Biochemist: The target is a conserved domain protein from Clostridium: MPNKKIKEEIAMSKRELLKLFQVSQEVGLPLSTIQKHVREGKLKAKKNGREYLVTRIDLNSYLGIESNEDALKKDLEIANLKNKVKTYEYQLKNIKNMINNLDNIIEM

The starting antibody Fv, numbered sequentially along each chain, is: VH: QVQLQQSGPELEKPGASVKISCKASGYTYTFFAFNWVKQSHGKSLEWIGLITNSKGFASYNQKFRGKATLTVDKSSSTAYMDLLSLTSEDSAVYFCARSIIRSGAFAYWGSGTPVTVSS VL: DIELTQSPAIMSASPGEKVTMTCSASSSVSYVHWYQQKSGTSPKRWIYDTSNLASGVPGRFSGSGSGNSYSLTISSVEAEDDATYYCQQYNDEPITFGSGTKVEIK

Predicted starting complex, target first:
């Protein structure tokens, strides 16, 4: 019984444990708001030494996600793709500027 | 396209209360927080507090505890702010704004609700 | 409370000039956000996480800084940049804004 419980906690720790600053970064709320909601019992967290750790399951409950099927993961993927699109737009603008500079040199 | 639609201008007497609404539409994310910001005549932006969209978890600027109360109706995606015991110092434009996942910045802003308190 | 001090309060610039405004925090923060507000309108997210331009923001804008000191630079101002710019920290409650830098073109 203790060995199975420990193995399950290790598996959760490896894949689903978040520090409070990581929670703050993922959900876009101030760290002090996250800390306050832990103190108020709105976000469940376990104290591990000097740190609080939040399981992915408890984070989903805080977010109001009924399914833990990656709604948050999809939102993060969308944000990442938007950033990538922005990077490509900037690169294209730089390439256009380089071409424009070469055209000016050649027209001498 | 994400939009935040705020209720119209309010004119009230000292001592009254007012309830301001902010309806979110055009979501790109499932979780966000409504933030409320006061802009007094002449420029300053003051954060009042936030409330999470699904569970209605609020957090307040201490200056506004007892003055402002934040609520949310999940089914209509509408946040509300009640301002209590109005005084002339409460005359301002009140904005709702939305933070989103991985961005702590307020990505979307409502058009603002002017509140005027006159004797 | 983390105070954000913006400087200058008001500045004038001619089209094509480079302008730089600063945001100084009373305590170290992880990053600063910037908003543009034109008269009679809502603020718009302009720069987030210190240096990332929001969608639709011209490439002439840039942000930099760390710790207590942050800046917004416009490499070559245009008439449409006439606005007030606010910095914001989102590190700790209460969330606070600077008092703004008003940029007047011409």
């Amino acid at each position: 019984m203790p060995n199975k419980k420990i193995k399950e906690e290790i598996a959760m720790s490896k894949r689903e444990l978040l520090k409070l600053f990581q929670v703050s970064q993922e959900v876009g709320l101030p760290l002090s708001t996250i800390q306050k909601h832990v103190r108020e019992g709105k976000l469940k967290a376990k104290k591990n030494g000097r740190e609080y750790l939040v399981t992915r399951i408890d984070l989903n409950s805080y977010l109001g996600i009924e399914s833990n099927e990656d709604a948050l993961k999809k939102d993060l993927e969308i944000a990442n793709l938007k950033n990538k699109v922005k990077t490509y737009e900037y690169q294209l603008k730089n390439i256009k500027n380089m071409i424009n500079n070469l055209d000016n040199i050649i027209e001498m | 396209q994400v939009q935040l639609q705020q209720s119209g201008p309010e004119l009230e007497k000292p001592g009254a209360s007012v309830k301001i609404s902010c309806k979110a539409s055009g979501y790109t994310y499932t979780f966000f927080a409504f933030n409320w910001v006061k802009q007094s005549h002449g420029k300053s932006l003051e954060w009042i507090g936030l409330i999470t969209n699904s569970k209605g978890f609020a957090s307040y600027n201490q200056k506004f505890r007892g003055k402002a109360t934040l609520t949310v109706d999940k089914s209509s995606s509408t946040a509300y702010m009640d301002l209590l015991s109005l005084t002339s110092e409460d005359s301002a434009v009140y904005f709702c704004a939305r933070s989103i996942i991985r961005s702590g910045a307020f990505a979307y802003w409502g058009s603002g609700t002017p509140v005027t308190v006159s004797s | 409370d983390i105070e954000l001090t913006q400087s200058p309060a008001i500045m004038s610039a001619s089209p094509g000039e480079k302008v730089t405004m600063t945001c100084s925090a009373s305590s170290s923060v992880s990053y600063v956000h910037w908003y543009q507000q034109k008269s009679g309108t809502s603020p718009k997210r302009w720069i987030y996480d210190t240096s990332n331009l929001a969608s639709g923001v011209p490439g002439r804008f840039s942000g930099s800084g760390s710790g207590n000191s942050y800046s917004l630079t416009i490499s070559s101002v245009e008439a449409e940049d006439d606005a007030t710019y606010y910095c914001q920290q989102y590190n700790d409650e209460p969330i606070t804004f600077g008092s703004g830098t008003k940029v007047e073109i011409k």

Structural biologist: Nothing here is measured in a lab; every structure and every effect is a computed prediction.

Biochemist: The first round changes the heavy chain (HC) twice, with S59N and S103Y. What happens?

Structural biologist: A large predicted loss. HC Ser59 in CDR-H2 hydrogen-bonds to target Lys36, and HC Ser103 in CDR-H3 grazes target Gly28. The variant cannot be placed reliably. Either larger side chain might crowd the interface.

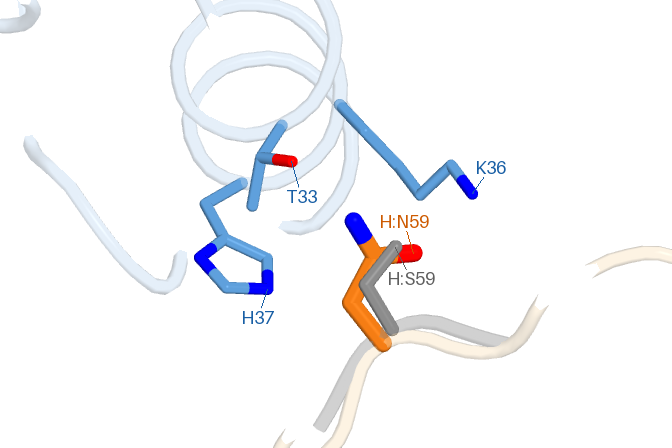
HC S59N overlaid on the earlier pose near target Thr33, Lys36 and His37, with the old side chain gray, the new one orange and the target blue. These views use one predicted model apiece and draw its polar contacts as dashes; the text goes by what most predictions agree on, which may be fewer bonds.

Biochemist: What about HC F31N with Y48L in the light chain (LC)?

Structural biologist: Predicted affinity decreases sharply, and no dependable pose emerges. HC Phe31 in CDR-H1 rests against target Val27, Leu29 and Leu63, while framework LC Tyr48 only skims the target. I suspect polar asparagine suits that hydrophobic patch poorly, though the changes aren't separated.

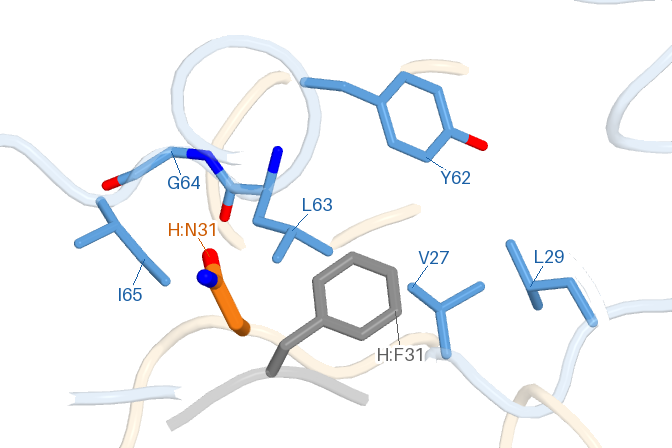
HC F31N overlaid on the earlier pose near target Val27, Leu29 and Leu63.

Biochemist: And HC I101V with LC Y90N?

Structural biologist: That is a predicted gain, and both changes carry forward. HC Ile101 touches target Leu76, whereas valine meets target Asp75. In CDR-L3, LC Tyr90 covers target Gly28 and Leu29, but asparagine just brushes target Pro30. Smaller side chains may let the loops settle more comfortably, though neither earns the credit alone.

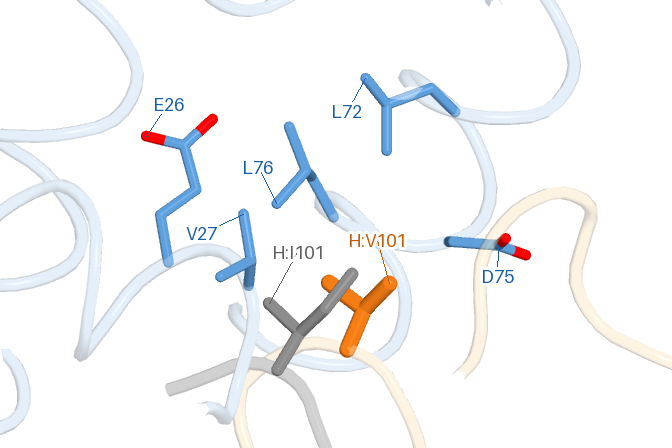
HC I101V near target Val27, Asp75 and Leu76.

Biochemist: How do LC N90Q and E93K fare?

Structural biologist: They are predicted to be strongly deleterious. LC Asn90 has little contact, but LC Glu93 lies against target Pro30, hydrogen-bonds to target Ser32 and Thr33, and forms a salt bridge with target Lys36. The variant has no trustworthy pose. Putting one lysine opposite another plausibly turns attraction into repulsion.

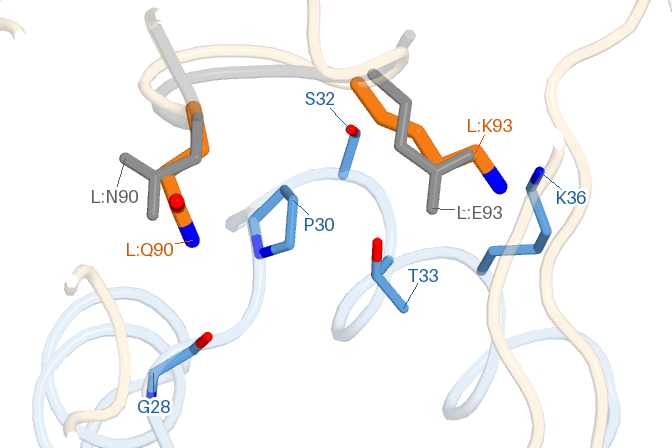
LC E93K and N90Q overlaid on the earlier pose near target Pro30, Thr33 and Lys36.

Biochemist: What do LC Y48M and N91Q do?

Structural biologist: Predicted affinity increases, making this the best design so far. LC position 48 has no consistent contact with either side chain. LC Asn91 only skims target Pro30 and Leu31, while glutamine makes a backbone-to-backbone hydrogen bond with that leucine. Any benefit there probably comes from loop positioning, since the bond doesn't use the side chain.

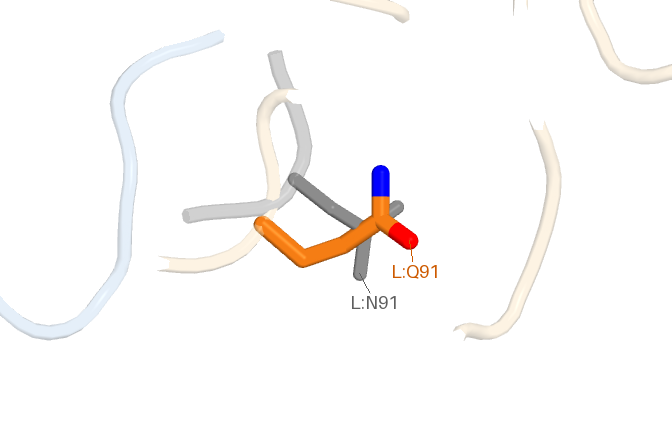
LC N91Q, with no target residue close enough to draw.

Biochemist: Next come HC L50F and S103Y.

Structural biologist: The pair brings a large predicted loss, with no reliable placement. HC Leu50 in CDR-H2 fits against target Leu29 and Thr33, where a ring may be too bulky. But HC S103Y, beside target Gly28, also features in the first round's loss and could account for both.

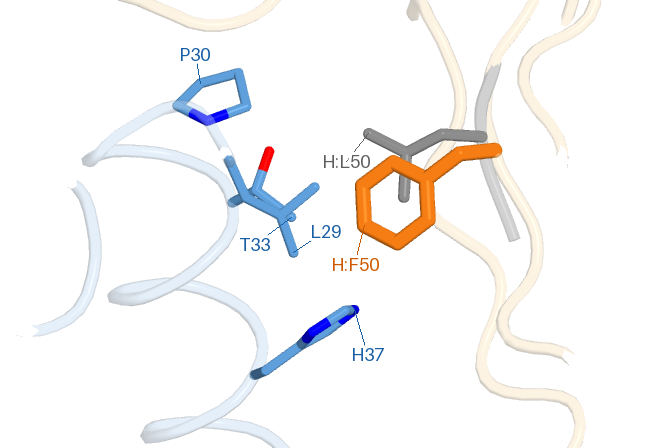
HC L50F overlaid on the earlier pose near target Leu29 and Thr33.

Biochemist: And HC F57Y with V101T?

Structural biologist: Those are predicted to be neutral, so neither is kept. HC Tyr57 lies against target Lys42 and Tyr62, as phenylalanine does. HC Val101 by now rests on target Val27, and so does threonine. Both replacements roughly preserve shape, and their hydroxyls seem tolerated.

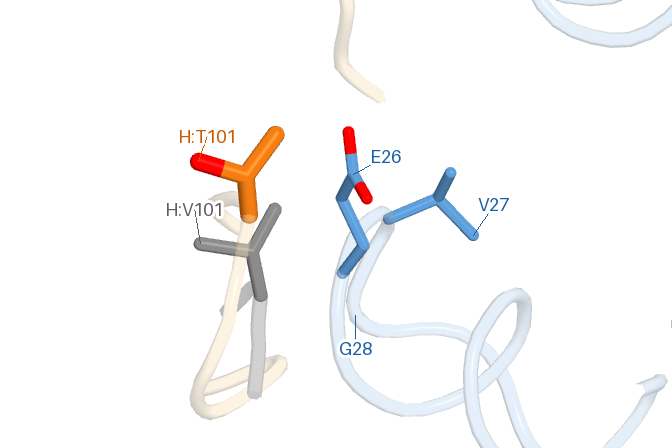
HC V101T near target Glu26, Val27 and Gly28.

Biochemist: What if HC F57Y comes with HC F31Y?

Structural biologist: Then predicted affinity decreases steeply. HC Tyr57 keeps its contacts, but HC Tyr31 retains only target Leu63, losing target Val27 and Leu29. The pose shifts, and HC Lys55 loses its hydrogen bond to the backbone of target Ser61. Given the previous round, HC F31Y is the likelier cause, perhaps because its hydroxyl fits the hydrophobic patch badly.

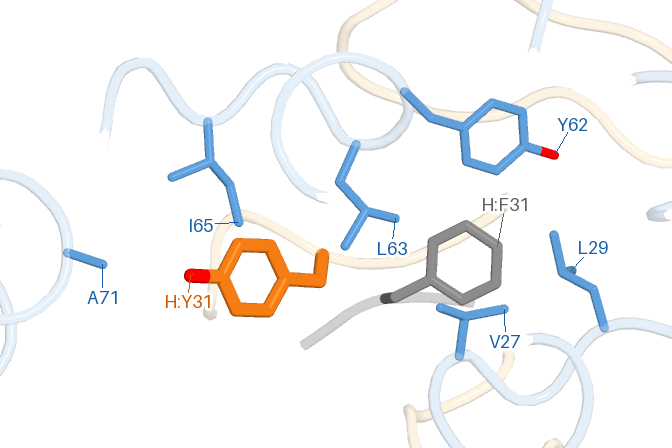
HC F31Y near target Val27, Leu29 and Leu63.

Biochemist: How about HC R102G and G104E, both in CDR-H3?

Structural biologist: The result is a large predicted loss. HC position 102 keeps its backbone hydrogen bond to target Glu26. HC Gly104 merely grazes target Gly28, while glutamate presses against it and hydrogen-bonds to target Gln25. HC Ser54 and LC Tyr31 also gain hydrogen bonds, so the contacts don't explain the loss. Moving a glycine may alter the loop's preferred shape.

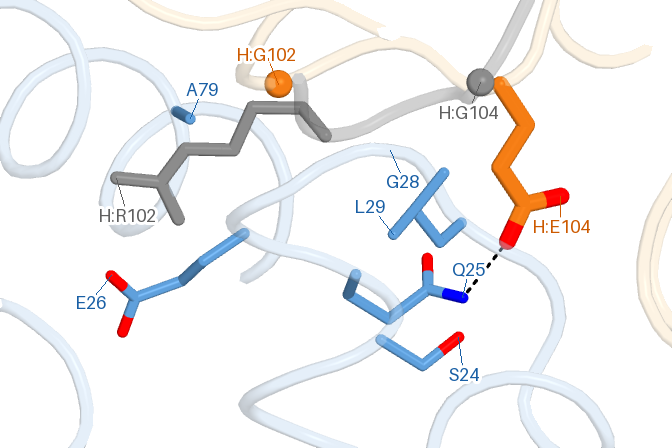
HC R102G and G104E near target Gln25, Glu26 and Gly28, with the old binder overlaid on the new pose.

Biochemist: What comes of HC F31W and K55R?

Structural biologist: They are predicted to be highly deleterious, leaving the pose uncertain. HC Lys55 bonds to the backbone of target Ser61 and lies against target Gly64; arginine keeps the charge but alters the geometry. Tryptophan may overfill HC Phe31's hydrophobic site. Either could be responsible.

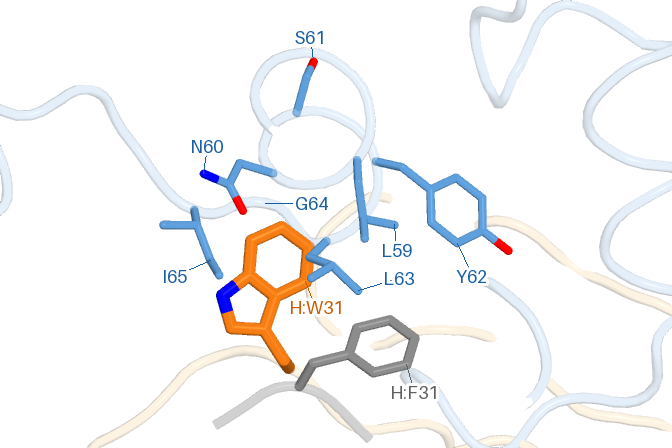
HC F31W overlaid on the earlier pose near target Tyr62, Leu63 and Gly64.

Biochemist: And HC A58I with LC E93D?

Structural biologist: Predicted affinity decreases. HC position 58 keeps its backbone hydrogen bond to target His37. LC Asp93 still bonds to target Ser32 and Thr33, but the salt bridge to target Lys36 disappears, probably because aspartate is shorter. HC Ser59 also loses that lysine, and HC Leu50 loses target Thr33.

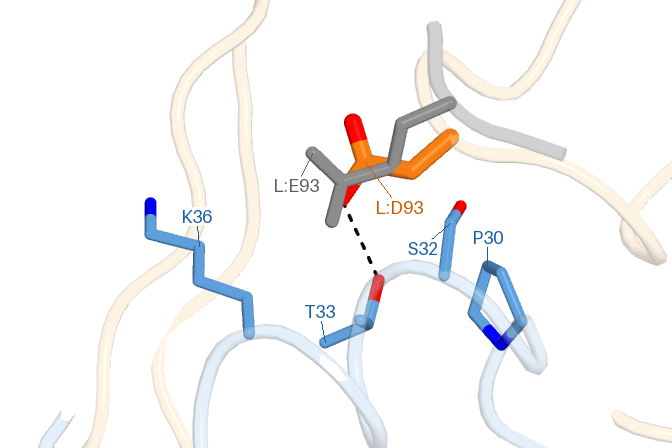
LC E93D near target Ser32, Thr33 and Lys36.

Biochemist: Where do HC Y27L and I100E lead?

Structural biologist: To a predicted gain, and both join the best design so far. HC position 27 in CDR-H1 has no lasting contact before or after, and HC position 100 only brushes target Val27 and Gly28 either way. The contacts leave this gain unexplained.

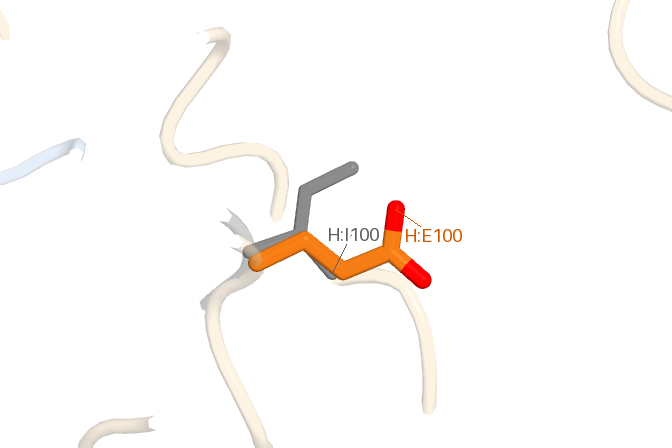
HC I100E, with no target residue close enough to draw.

Biochemist: What about HC E100I and LC N90Y, which restore two starting residues?

Structural biologist: A large predicted loss follows. HC position 100 stays marginal. Unlike asparagine, LC Tyr90 spreads across target Gly28, Leu29 and Pro30, hydrogen-bonding to the glycine's backbone. Meanwhile the backbone bonds from HC Arg102 to target Glu26 and from LC Gln91 to target Leu31 vanish. The ring may displace those anchors, though its effect isn't isolated.

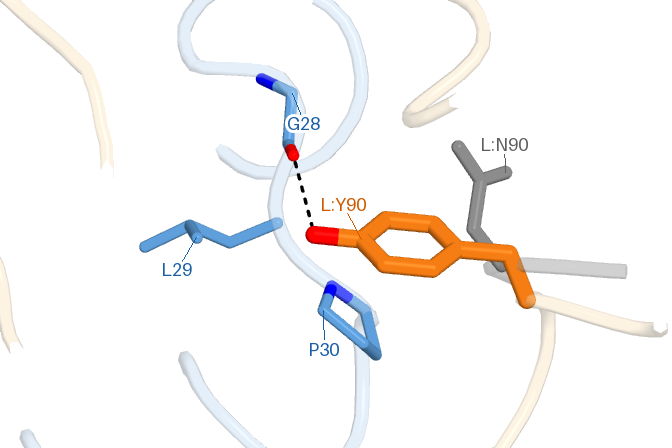
LC N90Y near target Gly28, Leu29 and Pro30.

Biochemist: How do HC L50V and G104T turn out?

Structural biologist: Predicted affinity decreases greatly. HC Val50 keeps target Leu29 but no longer reaches target Thr33, and HC Thr104 presses on target Gln25 and Gly28, where glycine makes little contact. The pose shifts. HC Phe32 takes over target Val27 and Leu63 from HC Val101 and Phe31, and HC Ala58 loses its bond to target His37. The replacement contacts apparently don't compensate.

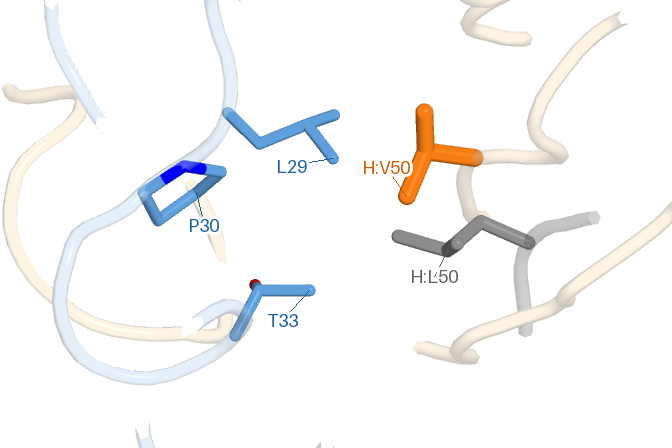
HC L50V near target Leu29, Pro30 and Thr33.

Biochemist: And HC F57L with V101I?

Structural biologist: That combination is predicted to be deleterious. HC Leu57 still meets target Lys42 and Tyr62, though perhaps less snugly than a flat ring. HC Ile101 only skims target Val27, where valine sits firmly. A preference for valine's size would also fit the earlier valine and threonine results.

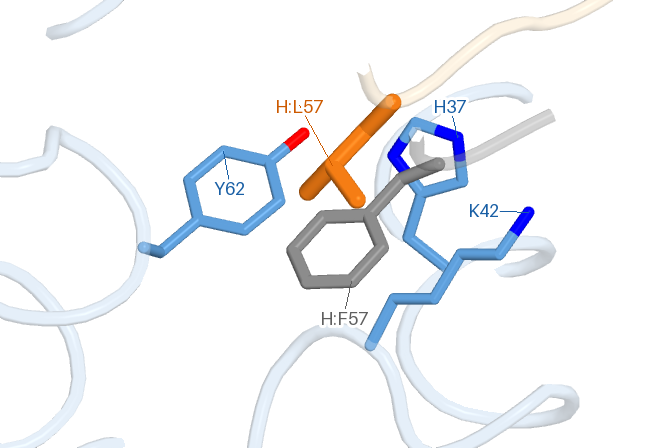
HC F57L near target His37, Lys42 and Tyr62.

Biochemist: What happens with LC E93K and I95W?

Structural biologist: There is a large predicted loss, and no credible pose. Lysine again replaces LC Glu93, the salt-bridge partner of target Lys36, so repulsion is plausible. Tryptophan could also crowd target Pro30, which LC Ile95 rests against.

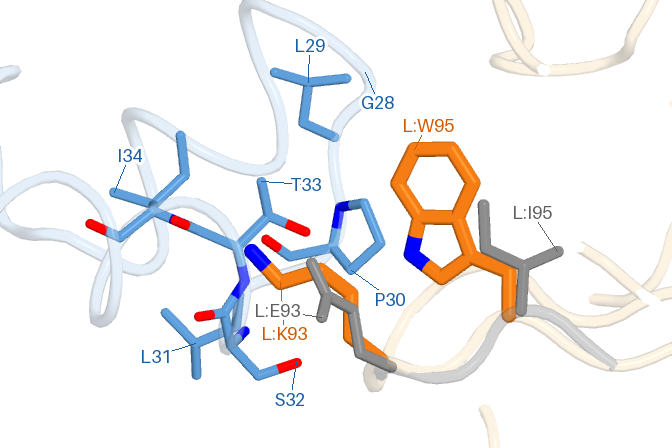
LC E93K and I95W overlaid on the earlier pose near target Pro30, Ser32 and Thr33.

Biochemist: And HC G104L with LC Q91R?

Structural biologist: Predicted affinity decreases. HC Leu104 covers target Gly28, Leu29 and Pro30, far more than glycine does. LC Arg91 keeps the backbone bond to target Leu31 and adds one to target Ser32. CDR-H1 gains contacts too, but HC Val101 loses target Val27, LC Asp92 loses target Ser32, and LC Glu93 loses target Pro30. Added bulk may be unseating these neighbours.

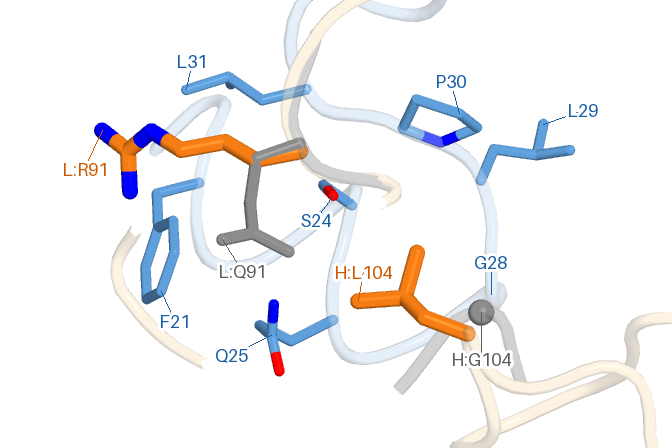
HC G104L and LC Q91R near target Gly28, Pro30 and Leu31, with the old binder overlaid on the new pose.

Biochemist: Which design is best overall?

Structural biologist: The one carrying HC Y27L, I100E and I101V with LC Y48M, Y90N and N91Q. It shows a large predicted gain over the start, with a confidently modelled interface: VH: QVQLQQSGPELEKPGASVKISCKASGLTYTFFAFNWVKQSHGKSLEWIGLITNSKGFASYNQKFRGKATLTVDKSSSTAYMDLLSLTSEDSAVYFCARSEVRSGAFAYWGSGTPVTVSS VL: DIELTQSPAIMSASPGEKVTMTCSASSSVSYVHWYQQKSGTSPKRWIMDTSNLASGVPGRFSGSGSGNSYSLTISSVEAEDDATYYCQQNQDEPITFGSGTKVEIK

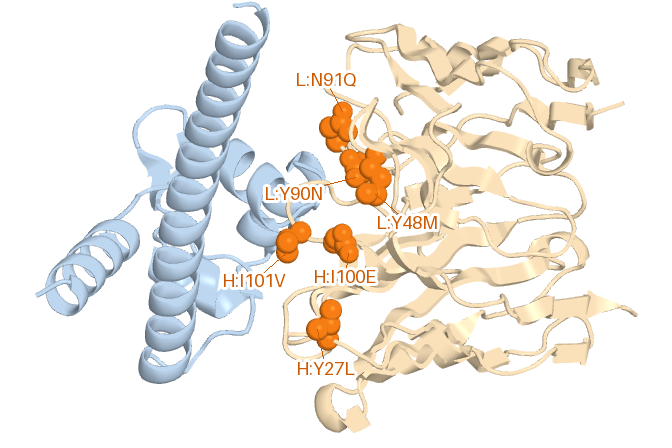
The final complex, with the target pale blue, the binder pale orange and side chains that differ from the start as orange spheres.

Biochemist: So what does this target want from a binder?

Structural biologist: Changes come in pairs, so individual preferences are inferences. The predictions favor a close hydrophobic fit: HC Phe31 on target Leu63, HC Leu50 on target Leu29 and Thr33, valine-sized HC 101 on target Val27, and LC Ile95 on target Pro30. An aromatic ring at HC 57 suits target Lys42 and Tyr62.

They also favor keeping the polar anchors. LC Glu93 has the charge and reach for target Lys36, supported by HC Ser59. LC Asp92 bonds to target Ser32, and HC Lys55 to target Ser61 and Glu66. The backbones of HC Ala58, HC Arg102 and LC Gln91 hold target His37, Glu26 and Leu31, respectively.

Around the target loop from Gly28 to Pro30, the predictions favor small residues: LC Asn90, HC Ser103 and HC Gly104. They argue against added bulk there, against replacing HC Phe31, and against shortening LC Glu93 or reversing its charge, even when a variant picks up new contacts.